# Variations on a minibinder against HutD

The starting design was an 89-residue helical minibinder directed at the histidine utilization protein HutD from Pseudomonadota. All structures and outcomes here were predicted by computer from the modelled interface, not measured.

Target sequence: MTVQRFSQESATATAWKNGGGSTREIGSWPPGSGLDDFDWRVSIATIEASGPFSVFTGVDRTIMLLAGDGVQLRGEGVKHLLDTLHEPFAFSGDVAIQCTLLGGESTDFNVMSRRGRCRAEVRIVEDRPALLQRSRRGLLMSIDGHWRVSGSQLTQGQGIWWADEAQEWDLEPASRGARLVVVDIHDADEIESSP

Starting design: KPLEDFTKEEAKEELRKLAEEFKKIMEEGEELEERAERGEASLEEIEEFKRNFKELNERIMALFAYYLLDKELVALMQRLMPDYFSGRQ

Folding the sequences together gives this model.
Amino acid sequence: MTVQRFSQESATATAWKNGGGSTREIGSWPPGSGLDDFDWRVSIATIEASGPFSVFTGVDRTIMLLAGDGVQLRGEGVKHLLDTLHEPFAFSGDVAIQCTLLGGESTDFNVMSRRGRCRAEVRIVEDRPALLQRSRRGLLMSIDGHWRVSGSQLTQGQGIWWADEAQEWDLEPASRGARLVVVDIHDADEIESSP
Amino acid sequence: KPLEDFTKEEAKEELRKLAEEFKKIMEEGEELEERAERGEASLEEIEEFKRNFKELNERIMALFAYYLLDKELVALMQRLMPDYFSGRQ
């Protein structure tokens, strides 16, 4: 079976040793990979104190605010206010980042991909039907409202991810103003990329 | 001494000092947590630990922020204090 269903609520939160937050791992590829050898990884972090991000050399990252007042990110070539819900921001994991809370805790969606192995694209589908074609690897998650994904219901915080086999997904909003995050994962050595 | 007056070698030495302090405070925290689970830690001990940890964290953050663009110092911080970084899982 190549399709995994998940829920943010049921995913185990692992406290950071520095006491500044926690992380829920949603998915990691290939199976059995850790922080040193994943091809790609999706997680949800709750940041409770300002502090540095870890450097992940050779990894490209996207972060997106899910809840809270957000953070400021500062590093070499990076000065960004992550304070708008559901707005993805891409940056290099090679860059040391100082993360500063803008107010209370911040809950953030994170996608990491190892440069040279794969590339991730993160986009939002808002309140409209869509068809996701020819996707061998990816993730969908309802970030607001309800969705039907090829007949299966997703409530907020629920999603699916897949990695081994091309999938086609029929995406239908099932509540007003519904928003879905879509992560498309592409092989790095593809000769031709599709937008 | 203000961070702006540190030479790079003085900054490395301060970082090694902070790393030793961080290792010690993490060990103290584990011991305190074990005692607290047994009902053997006072509220005063817990609050004092939290205060000390907060103060140490502020010193580490100040050094990191000041040397944010120095790749050698950032790499050294991560090598000496891997548990301090959140490990962004």
């Amino acid at each position: 079976m190549t399709v995994q269903r998940f829920s943010q609520e049921s995913a185990t939160a692992t406290a950071w040793k520095n006491g500044g937050g926690s992380t829920r791992e949603i998915g990691s590829w290939p199976p059995g990979s850790g922080l040193d050898d994943f091809d790609w990884r999706v997680s949800i972090a709750t940041i409770e104190a300002s502090g540095p991000f870890s450097v992940f050399t050779g990894v490209d990252r996207t972060i997106m605010l899910l809840a809270g007042d957000g953070v400021q990110l500062r590093g070499e070539g990076v000065k960004h206010l992550l304070d708008t819900l559901h707005e993805p921001f891409a940056f290099s994991g090679d860059v040391a980042i100082q993360c500063t809370l803008l107010g209370g805790e911040s809950t953030d969606f994170n996608v990491m991909s190892r440069r040279g192995r794969c590339r991730a694209e993160v986009r939002i589908v808002e309140d409209r039907p869509a068809l996701l074609q020819r996707s061998r690897r990816g993730l969908l998650m309802s970030i607001d409202g309800h969705w039907r994904v090829s007949g299966s219901q997703l409530t907020q915080g629920q999603g699916i991810w897949w990695a081994d086999e091309a999938q086609e997904w029929d995406l239908e909003p099932a509540s007003r103003g519904a928003r879905l995050v879509v992560v498309d994962i592409h092989d790095a050595d593809e000769i031709e990329s599709s937008p | 001494k203000p961070l702006e007056d540190f030479t790079k070698e003085e900054a490395k030495e301060e970082l090694r000092k902070l790393a030793e302090e961080f290792k010690k405070i993490m060990e103290e925290g584990e011991e305190l947590e074990e005692r607290a689970e047994r009902g053997e830690a006072s509220l005063e001990e817990i609050e004092e630990f939290k205060r000390n940890f907060k103060e140490l964290n502020e010193r580490i953050m100040a050094l990191f922020a000041y040397y944010l663009l120095d790749k050698e110092l950032v790499a050294l911080m991560q090598r000496l204090m891997p548990d301090y970084f959140s490990g962004r899982q």

The binder's second helix and the loop after it lay across two stretches of HutD, Ser50 to Pro52 and Ala96 to Gln98, and reached as far as its Glu76. The first two helices also met the target loop bearing Lys17 and Asn18, while the third touched target Val55 and Ala96. The binder's tail, Asp83 to Gln89, ran past target Trp16, Lys17, Asn18, Thr23 and Pro52.

Each candidate was made from, and compared with, the best design so far, called the parent. Mutations always refer to the binder.

## 1. Leucine 69 to isoleucine

Leu69, in the loop after helix 2, rested against target Glu76. Predicted affinity was essentially unchanged, and the parent stayed. Isoleucine kept the same contact, suggesting that the position of the branch mattered little.

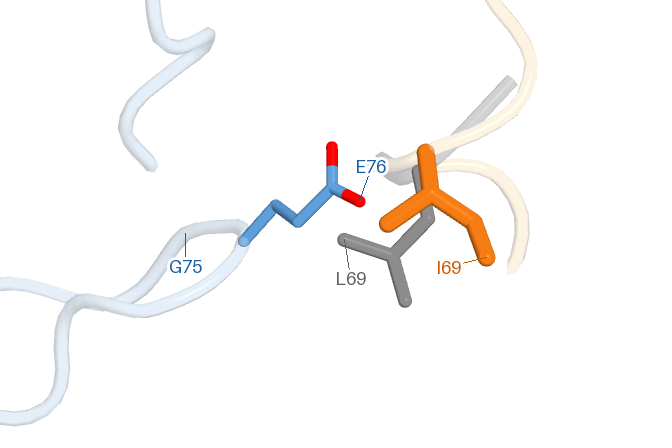
Leucine 69 to isoleucine beside target Gly75 and Glu76, with the old side chain gray, the new one orange and target residues blue. Dashes in these pictures mark polar contacts in a single prediction; a bond that most other predictions lack is treated as absent in the text.

## 2. Phenylalanine 53 to glutamine, arginine 88 to asparagine

The binder's Phe53, on helix 2, touched target Asn18. In the tail, Arg88 lay against target Trp16 and hydrogen-bonded to the Pro52 backbone. The pair increased predicted affinity, and this candidate became the parent.

Both new residues kept those contacts, and Asn88 added target Phe53 and a backbone hydrogen bond with Ser54. Shedding a long, charged side chain may have helped the tail settle, but neither mutation was tested alone.

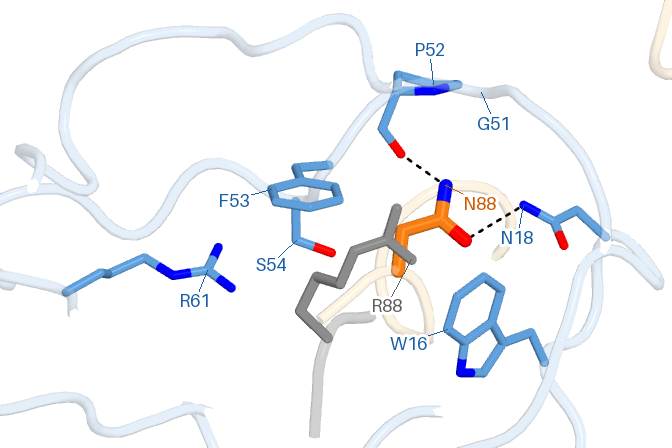
Arginine 88 to asparagine, with target Trp16, Pro52, Phe53 and Ser54.

## 3. Asparagine 88 to phenylalanine

Asn88 sat against target Trp16 and Phe53, bonded to the backbone at Pro52 and Ser54. Predicted affinity held steady, so the parent was retained. Of those partners, phenylalanine kept only Trp16, which implied that the asparagine's hydrogen bonds were dispensable.

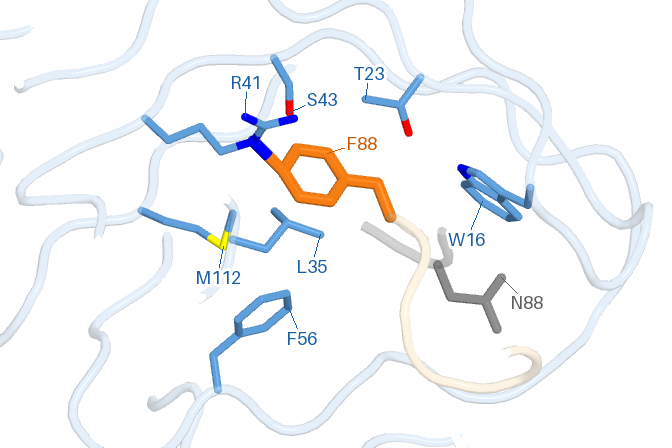
Asparagine 88 to phenylalanine, with target Trp16, Thr23, Leu35 and Phe56.

## 4. Serine 86 to glutamate

Ser86, in the tail, only grazed target Leu35 and Ser54. The mutation made no appreciable difference to predicted affinity and was not kept. Glutamate formed a salt bridge with target Lys17, but such pairs often do little more than repay the cost of shedding water.

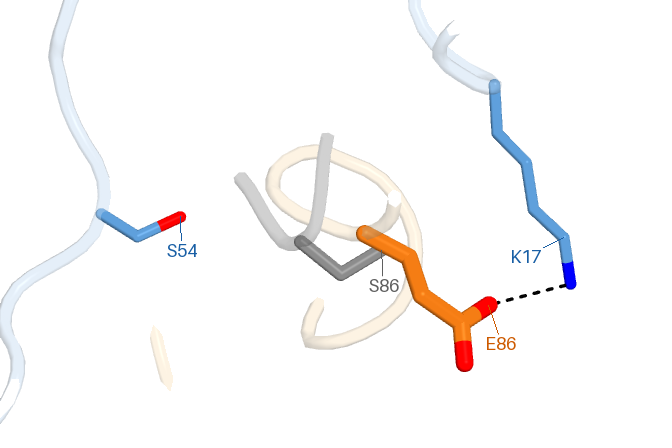
Serine 86 to glutamate, with target Lys17 and Ser54.

## 5. Phenylalanine 85 to lysine, glutamine 89 to glutamate

Phe85 lay on target Pro52 and Ser54, while the terminal Gln89 touched target Phe56 and hydrogen-bonded to Arg41. Predicted affinity decreased sharply, and the candidate was dropped.

The model could not place this binder reliably, so there were no new contacts to interpret. A charge in place of the ring on Pro52 could be costly, though either mutation might have contributed.

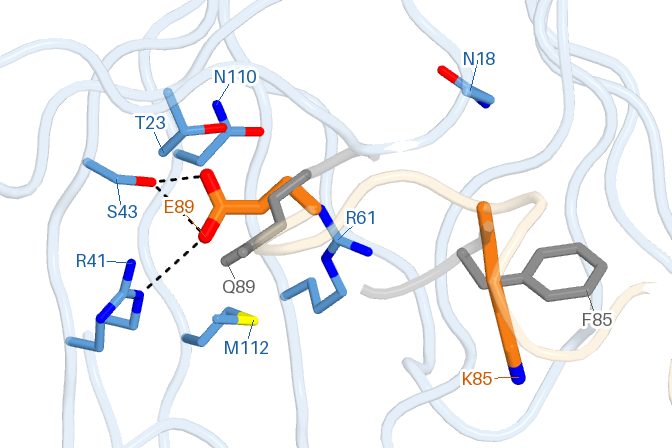
Glutamine 89 to glutamate and phenylalanine 85 to lysine, with target Asn18, Arg41 and Arg61.

## 6. Phenylalanine 64 to methionine, serine 86 to alanine

From helix 2, Phe64 spanned target Pro52, Ala96, Ile97 and Gln98, whereas Ser86 hardly engaged HutD. The result was a decrease in predicted affinity, leaving the parent in place.

Methionine held only Pro52, and alanine remained peripheral. Losing the bridge between two stretches of the target was a plausible cause, although the mutations were not separated.

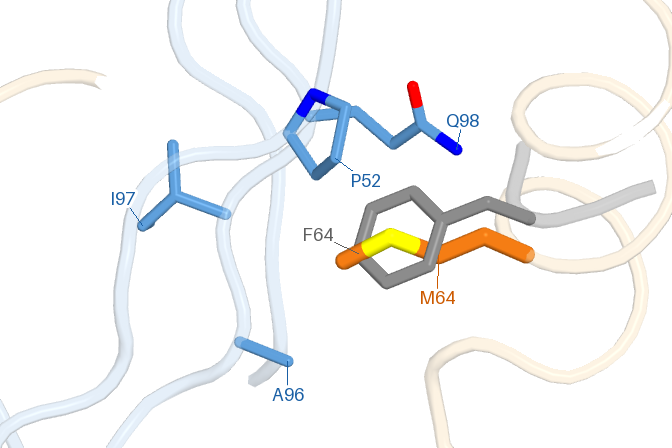
Phenylalanine 64 to methionine, with target Pro52, Ala96, Ile97 and Gln98.

## 7. Valine 74 to leucine, glutamine 78 to glutamate, tyrosine 84 to leucine

On helix 3, Val74 touched target Ala96 and Gln78 touched target Val55. In the tail, Tyr84 leaned on target Asn18 and Pro52. Together the mutations decreased predicted affinity, and none was kept.

Leu74 still met Ala96, but Glu78 almost lost Val55. Leu84 retained Pro52 and a backbone hydrogen bond to Asn18, without the tyrosine's packing against that residue. Thinner contact at either site may have contributed.

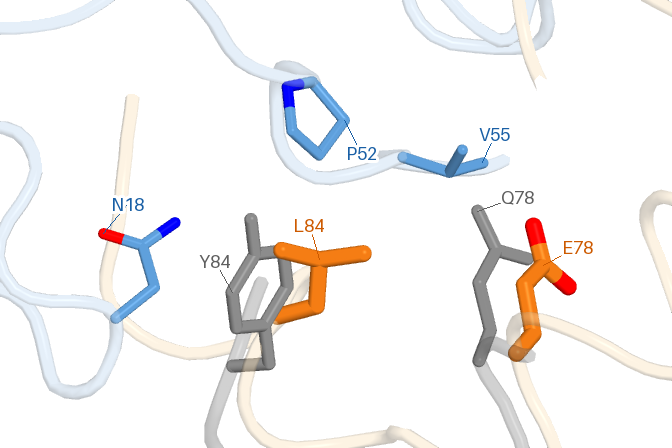
Tyrosine 84 to leucine and glutamine 78 to glutamate, with target Asn18, Pro52 and Val55.

## 8. Methionine 61 to arginine, valine 74 to tryptophan, glutamine 89 to phenylalanine

Met61, on helix 2, covered target Ser50, Gly51 and Gln98. Val74 met target Ala96, and Gln89 met target Arg41 and Phe56. A large decrease in predicted affinity followed, and the parent stood.

The new arginine touched target Ala49 and Gly51, and the tryptophan added Pro52. Phe89 entered a largely hydrophobic target pocket including Trp16, Ile47, Phe53 and Ile63. Any benefit there was perhaps outweighed by charge at position 61 or bulk at 74.

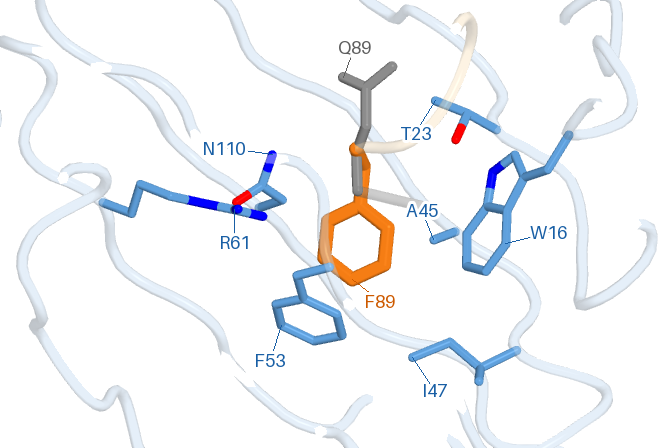
Glutamine 89 to phenylalanine, with target Trp16, Ala45, Ile47 and Phe53.

## 9. Glutamine 78 to isoleucine, aspartate 83 to serine, glutamine 89 to leucine

Gln78 contacted target Val55, Asp83 target Lys17, and Gln89 target Arg41 and Phe56. Predicted affinity stayed about level, and the mutations were set aside.

Ile78 scarcely reached Val55, Ser83 stayed against Lys17, and Leu89 occupied the target pocket around Trp16, Ile47 and Phe53. Either filling it was worth little, or losses elsewhere, including contacts with target Ala96, cancelled the gain.

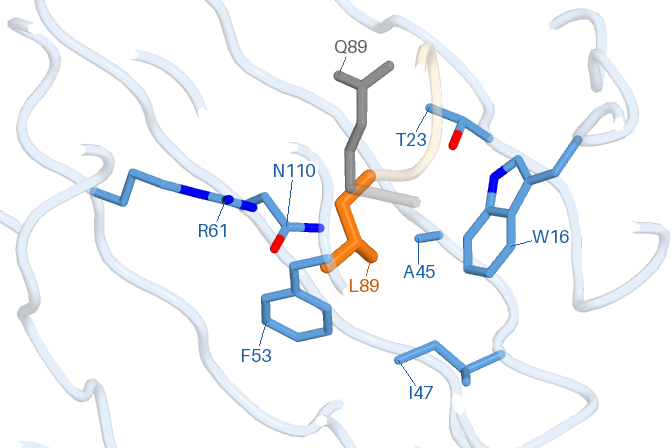
Glutamine 89 to leucine, with target Trp16, Ile47, Phe53 and Asn110.

## 10. Phenylalanine 85 to isoleucine

Phe85 rested on target Pro52 and Ser54, its backbone hydrogen-bonded to the latter. This single mutation decreased predicted affinity and was discarded.

Isoleucine kept those partners and even added target Phe53, so the contacts did not explain the loss. Aromatic rings often stack favorably on proline, which an aliphatic side chain may not have reproduced.

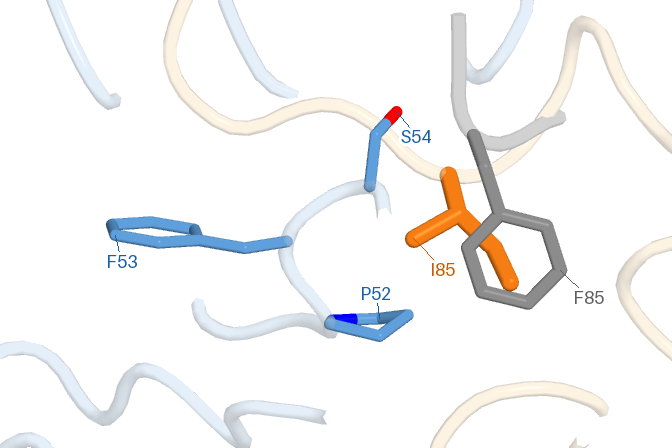
Phenylalanine 85 to isoleucine, with target Pro52, Phe53 and Ser54.

## 11. Methionine 61 to phenylalanine

Met61 lay over target Ser50, Gly51 and Gln98. Predicted affinity increased greatly, making this candidate the parent.

Phenylalanine touched the same residues, so the likely advantage was fit: a flat, rigid ring can lie closely on the backbone that a glycine leaves exposed. Elsewhere, the binder's Asn57 and Ser86 gained hydrogen bonds to the target backbone at Asn18 and Lys17, respectively, and its Asp83 formed a salt bridge with Lys17.

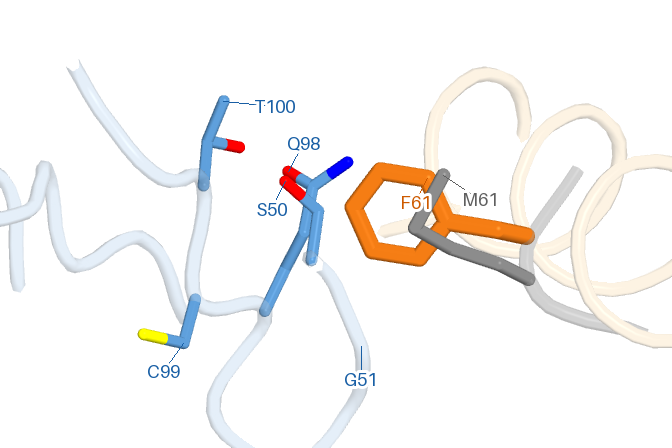
Methionine 61 to phenylalanine, with target Ser50, Gly51 and Gln98.

## 12. Serine 86 to phenylalanine, asparagine 88 to arginine

In the new parent, Ser86 hydrogen-bonded to target Lys17 and Asn18, while Asn88 touched target Phe53 and bonded to Asn110. With both replaced, predicted affinity decreased, so the parent remained.

The tail rearranged. Phe86 lodged among target Trp16, Ile47 and Phe53, Arg88 paired with target Asp36, and the binder's Gly87 lost its backbone bonds to target Pro52 and Ser54. The new contacts apparently did not repay the disruption.

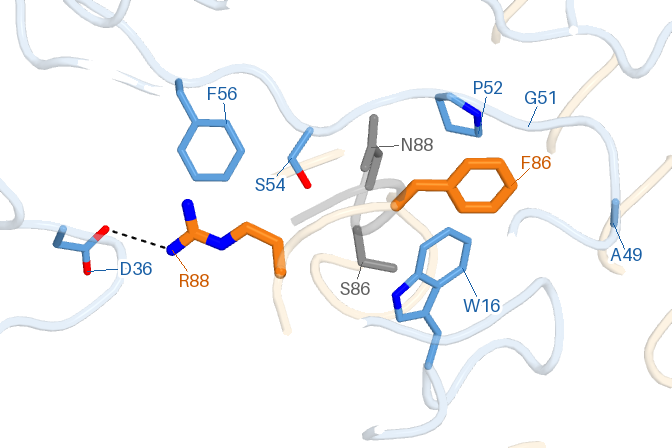
Serine 86 to phenylalanine and asparagine 88 to arginine, with target Trp16, Asp36, Pro52 and Ser54.

## 13. Glutamine 53 to phenylalanine, asparagine 88 to arginine, glutamine 89 to glutamate

Gln53 only skimmed the target loop around Asn18. Asn88 engaged target Phe53 and Asn110, and Gln89 reached target Thr23, Leu35, Arg41, Ser54 and Phe56. Predicted affinity decreased, and the set was not carried forward.

The restored phenylalanine met target Asn18, Arg88 lay among target Trp16, Asn18 and Pro52, and Glu89 formed a salt bridge with target Arg41. The binder's Ser86, however, lost its bonds to the Lys17 and Asn18 backbone. Arginine may have crowded the tail, though its effect was not isolated.

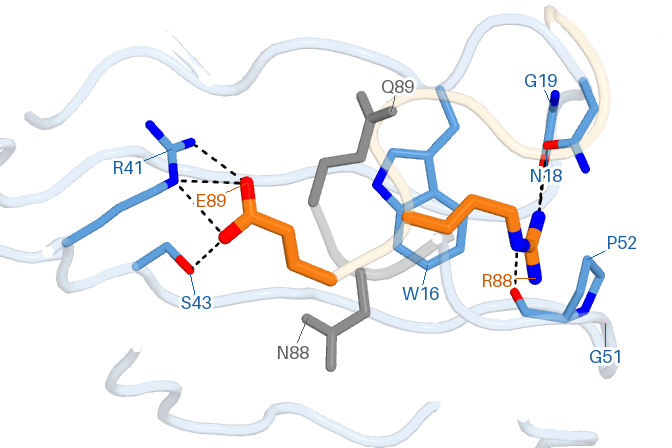
Asparagine 88 to arginine and glutamine 89 to glutamate, with target Trp16, Asn18, Arg41 and Pro52.

## 14. Glutamine 53 to phenylalanine, alanine 65 to serine, leucine 68 to isoleucine

On helix 2, Gln53 made only glancing contact around target Asn18, as did Ala65 with target Gln98. Just beyond the helix, Leu68 lay on target Arg74, Gly75 and Gln98. Predicted affinity increased, and all three mutations passed into the parent.

The phenylalanine again met Asn18, Ser65 hydrogen-bonded to Gln98, and Ile68 exchanged Gly75 for target Ala96. A small hydroxyl suits a neighboring glutamine amide, but better packing at either of the other sites could equally explain the gain.

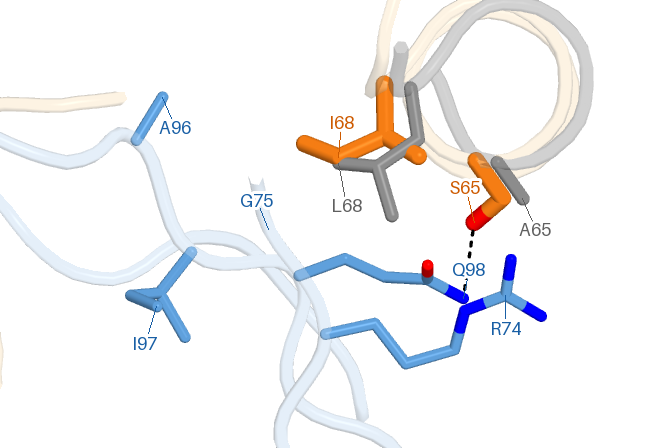
Leucine 68 to isoleucine and alanine 65 to serine, with target Arg74, Ala96 and Gln98.

## 15. Asparagine 88 to glutamate

Asn88 now touched target Trp16 and Phe53 and hydrogen-bonded to Pro52 and Ser54. There was no real shift in predicted affinity, and asparagine stayed.

Glutamate moved toward target Thr23 and Leu35, forming a salt bridge with Arg41 and a hydrogen bond with Ser43. The end of the tail seemed to have alternative placements of similar worth.

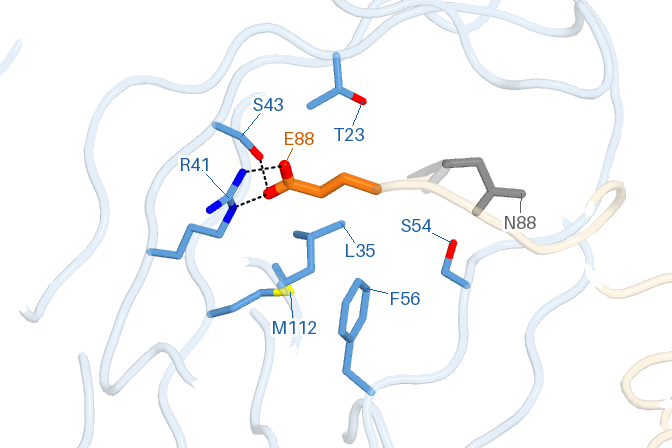
Asparagine 88 to glutamate, with target Thr23, Leu35, Arg41 and Ser43.

## 16. Phenylalanine 61 to leucine, asparagine 88 to phenylalanine, glutamine 89 to tryptophan

Phe61 covered target Ser50, Gly51 and Gln98. Asn88 and Gln89 both touched target Trp16 and Phe53 and hydrogen-bonded with Ser54. Predicted affinity decreased steeply, and the parent was kept.

Leucine retained the ring's neighbors, Phe88 shifted to target Leu35, and Trp89 sat among target Trp16, Ile47 and Phe53. Given candidate 11, losing the ring at 61 probably mattered, though the tail mutations may have added to the cost.

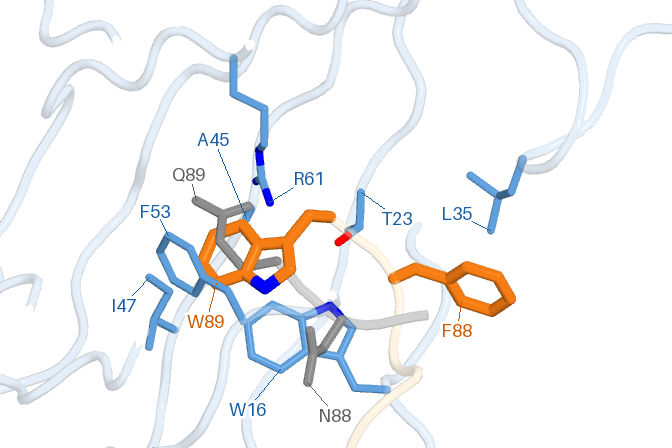
Glutamine 89 to tryptophan and asparagine 88 to phenylalanine, with target Trp16, Leu35, Ile47 and Phe53.

## The final design and what HutD wants

Candidate 14 ranked best, with a confidently modelled interface and predicted affinity far above the start. Its net mutations were methionine 61 to phenylalanine, alanine 65 to serine, leucine 68 to isoleucine and arginine 88 to asparagine.

Final design: KPLEDFTKEEAKEELRKLAEEFKKIMEEGEELEERAERGEASLEEIEEFKRNFKELNERIFALFSYYILDKELVALMQRLMPDYFSGNQ

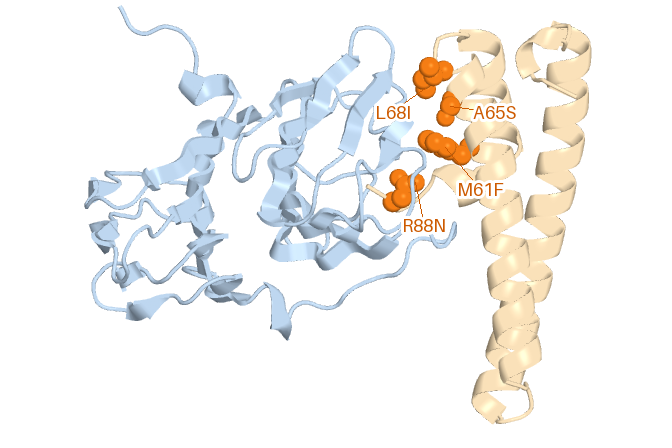
The final complex, with HutD pale blue, the binder pale orange and side chains that differ from the start as orange spheres.

The predictions favored aromatic rings around the target's Ser50 to Pro52 loop. Single mutations supported phenylalanine at binder positions 61 and 85, while the evidence for Phe64 and Tyr84 came from combined changes. The binder's Phe53, Ser65 and Ile68 were favored as a group, supplying a ring beside target Asn18, and a small hydroxyl and a branched hydrophobe beside target Gln98.

Binder position 88 accepted asparagine, phenylalanine or glutamate, but both candidates that restored arginine had lower predicted affinity. The predictions argued chiefly against replacing the central rings or introducing positive charge at 61 or 85, although those charges were tested only in combination. Extra salt bridges from mutated tail residues and hydrophobic side chains at 89 looked attractive, yet no candidate carrying them improved on its parent.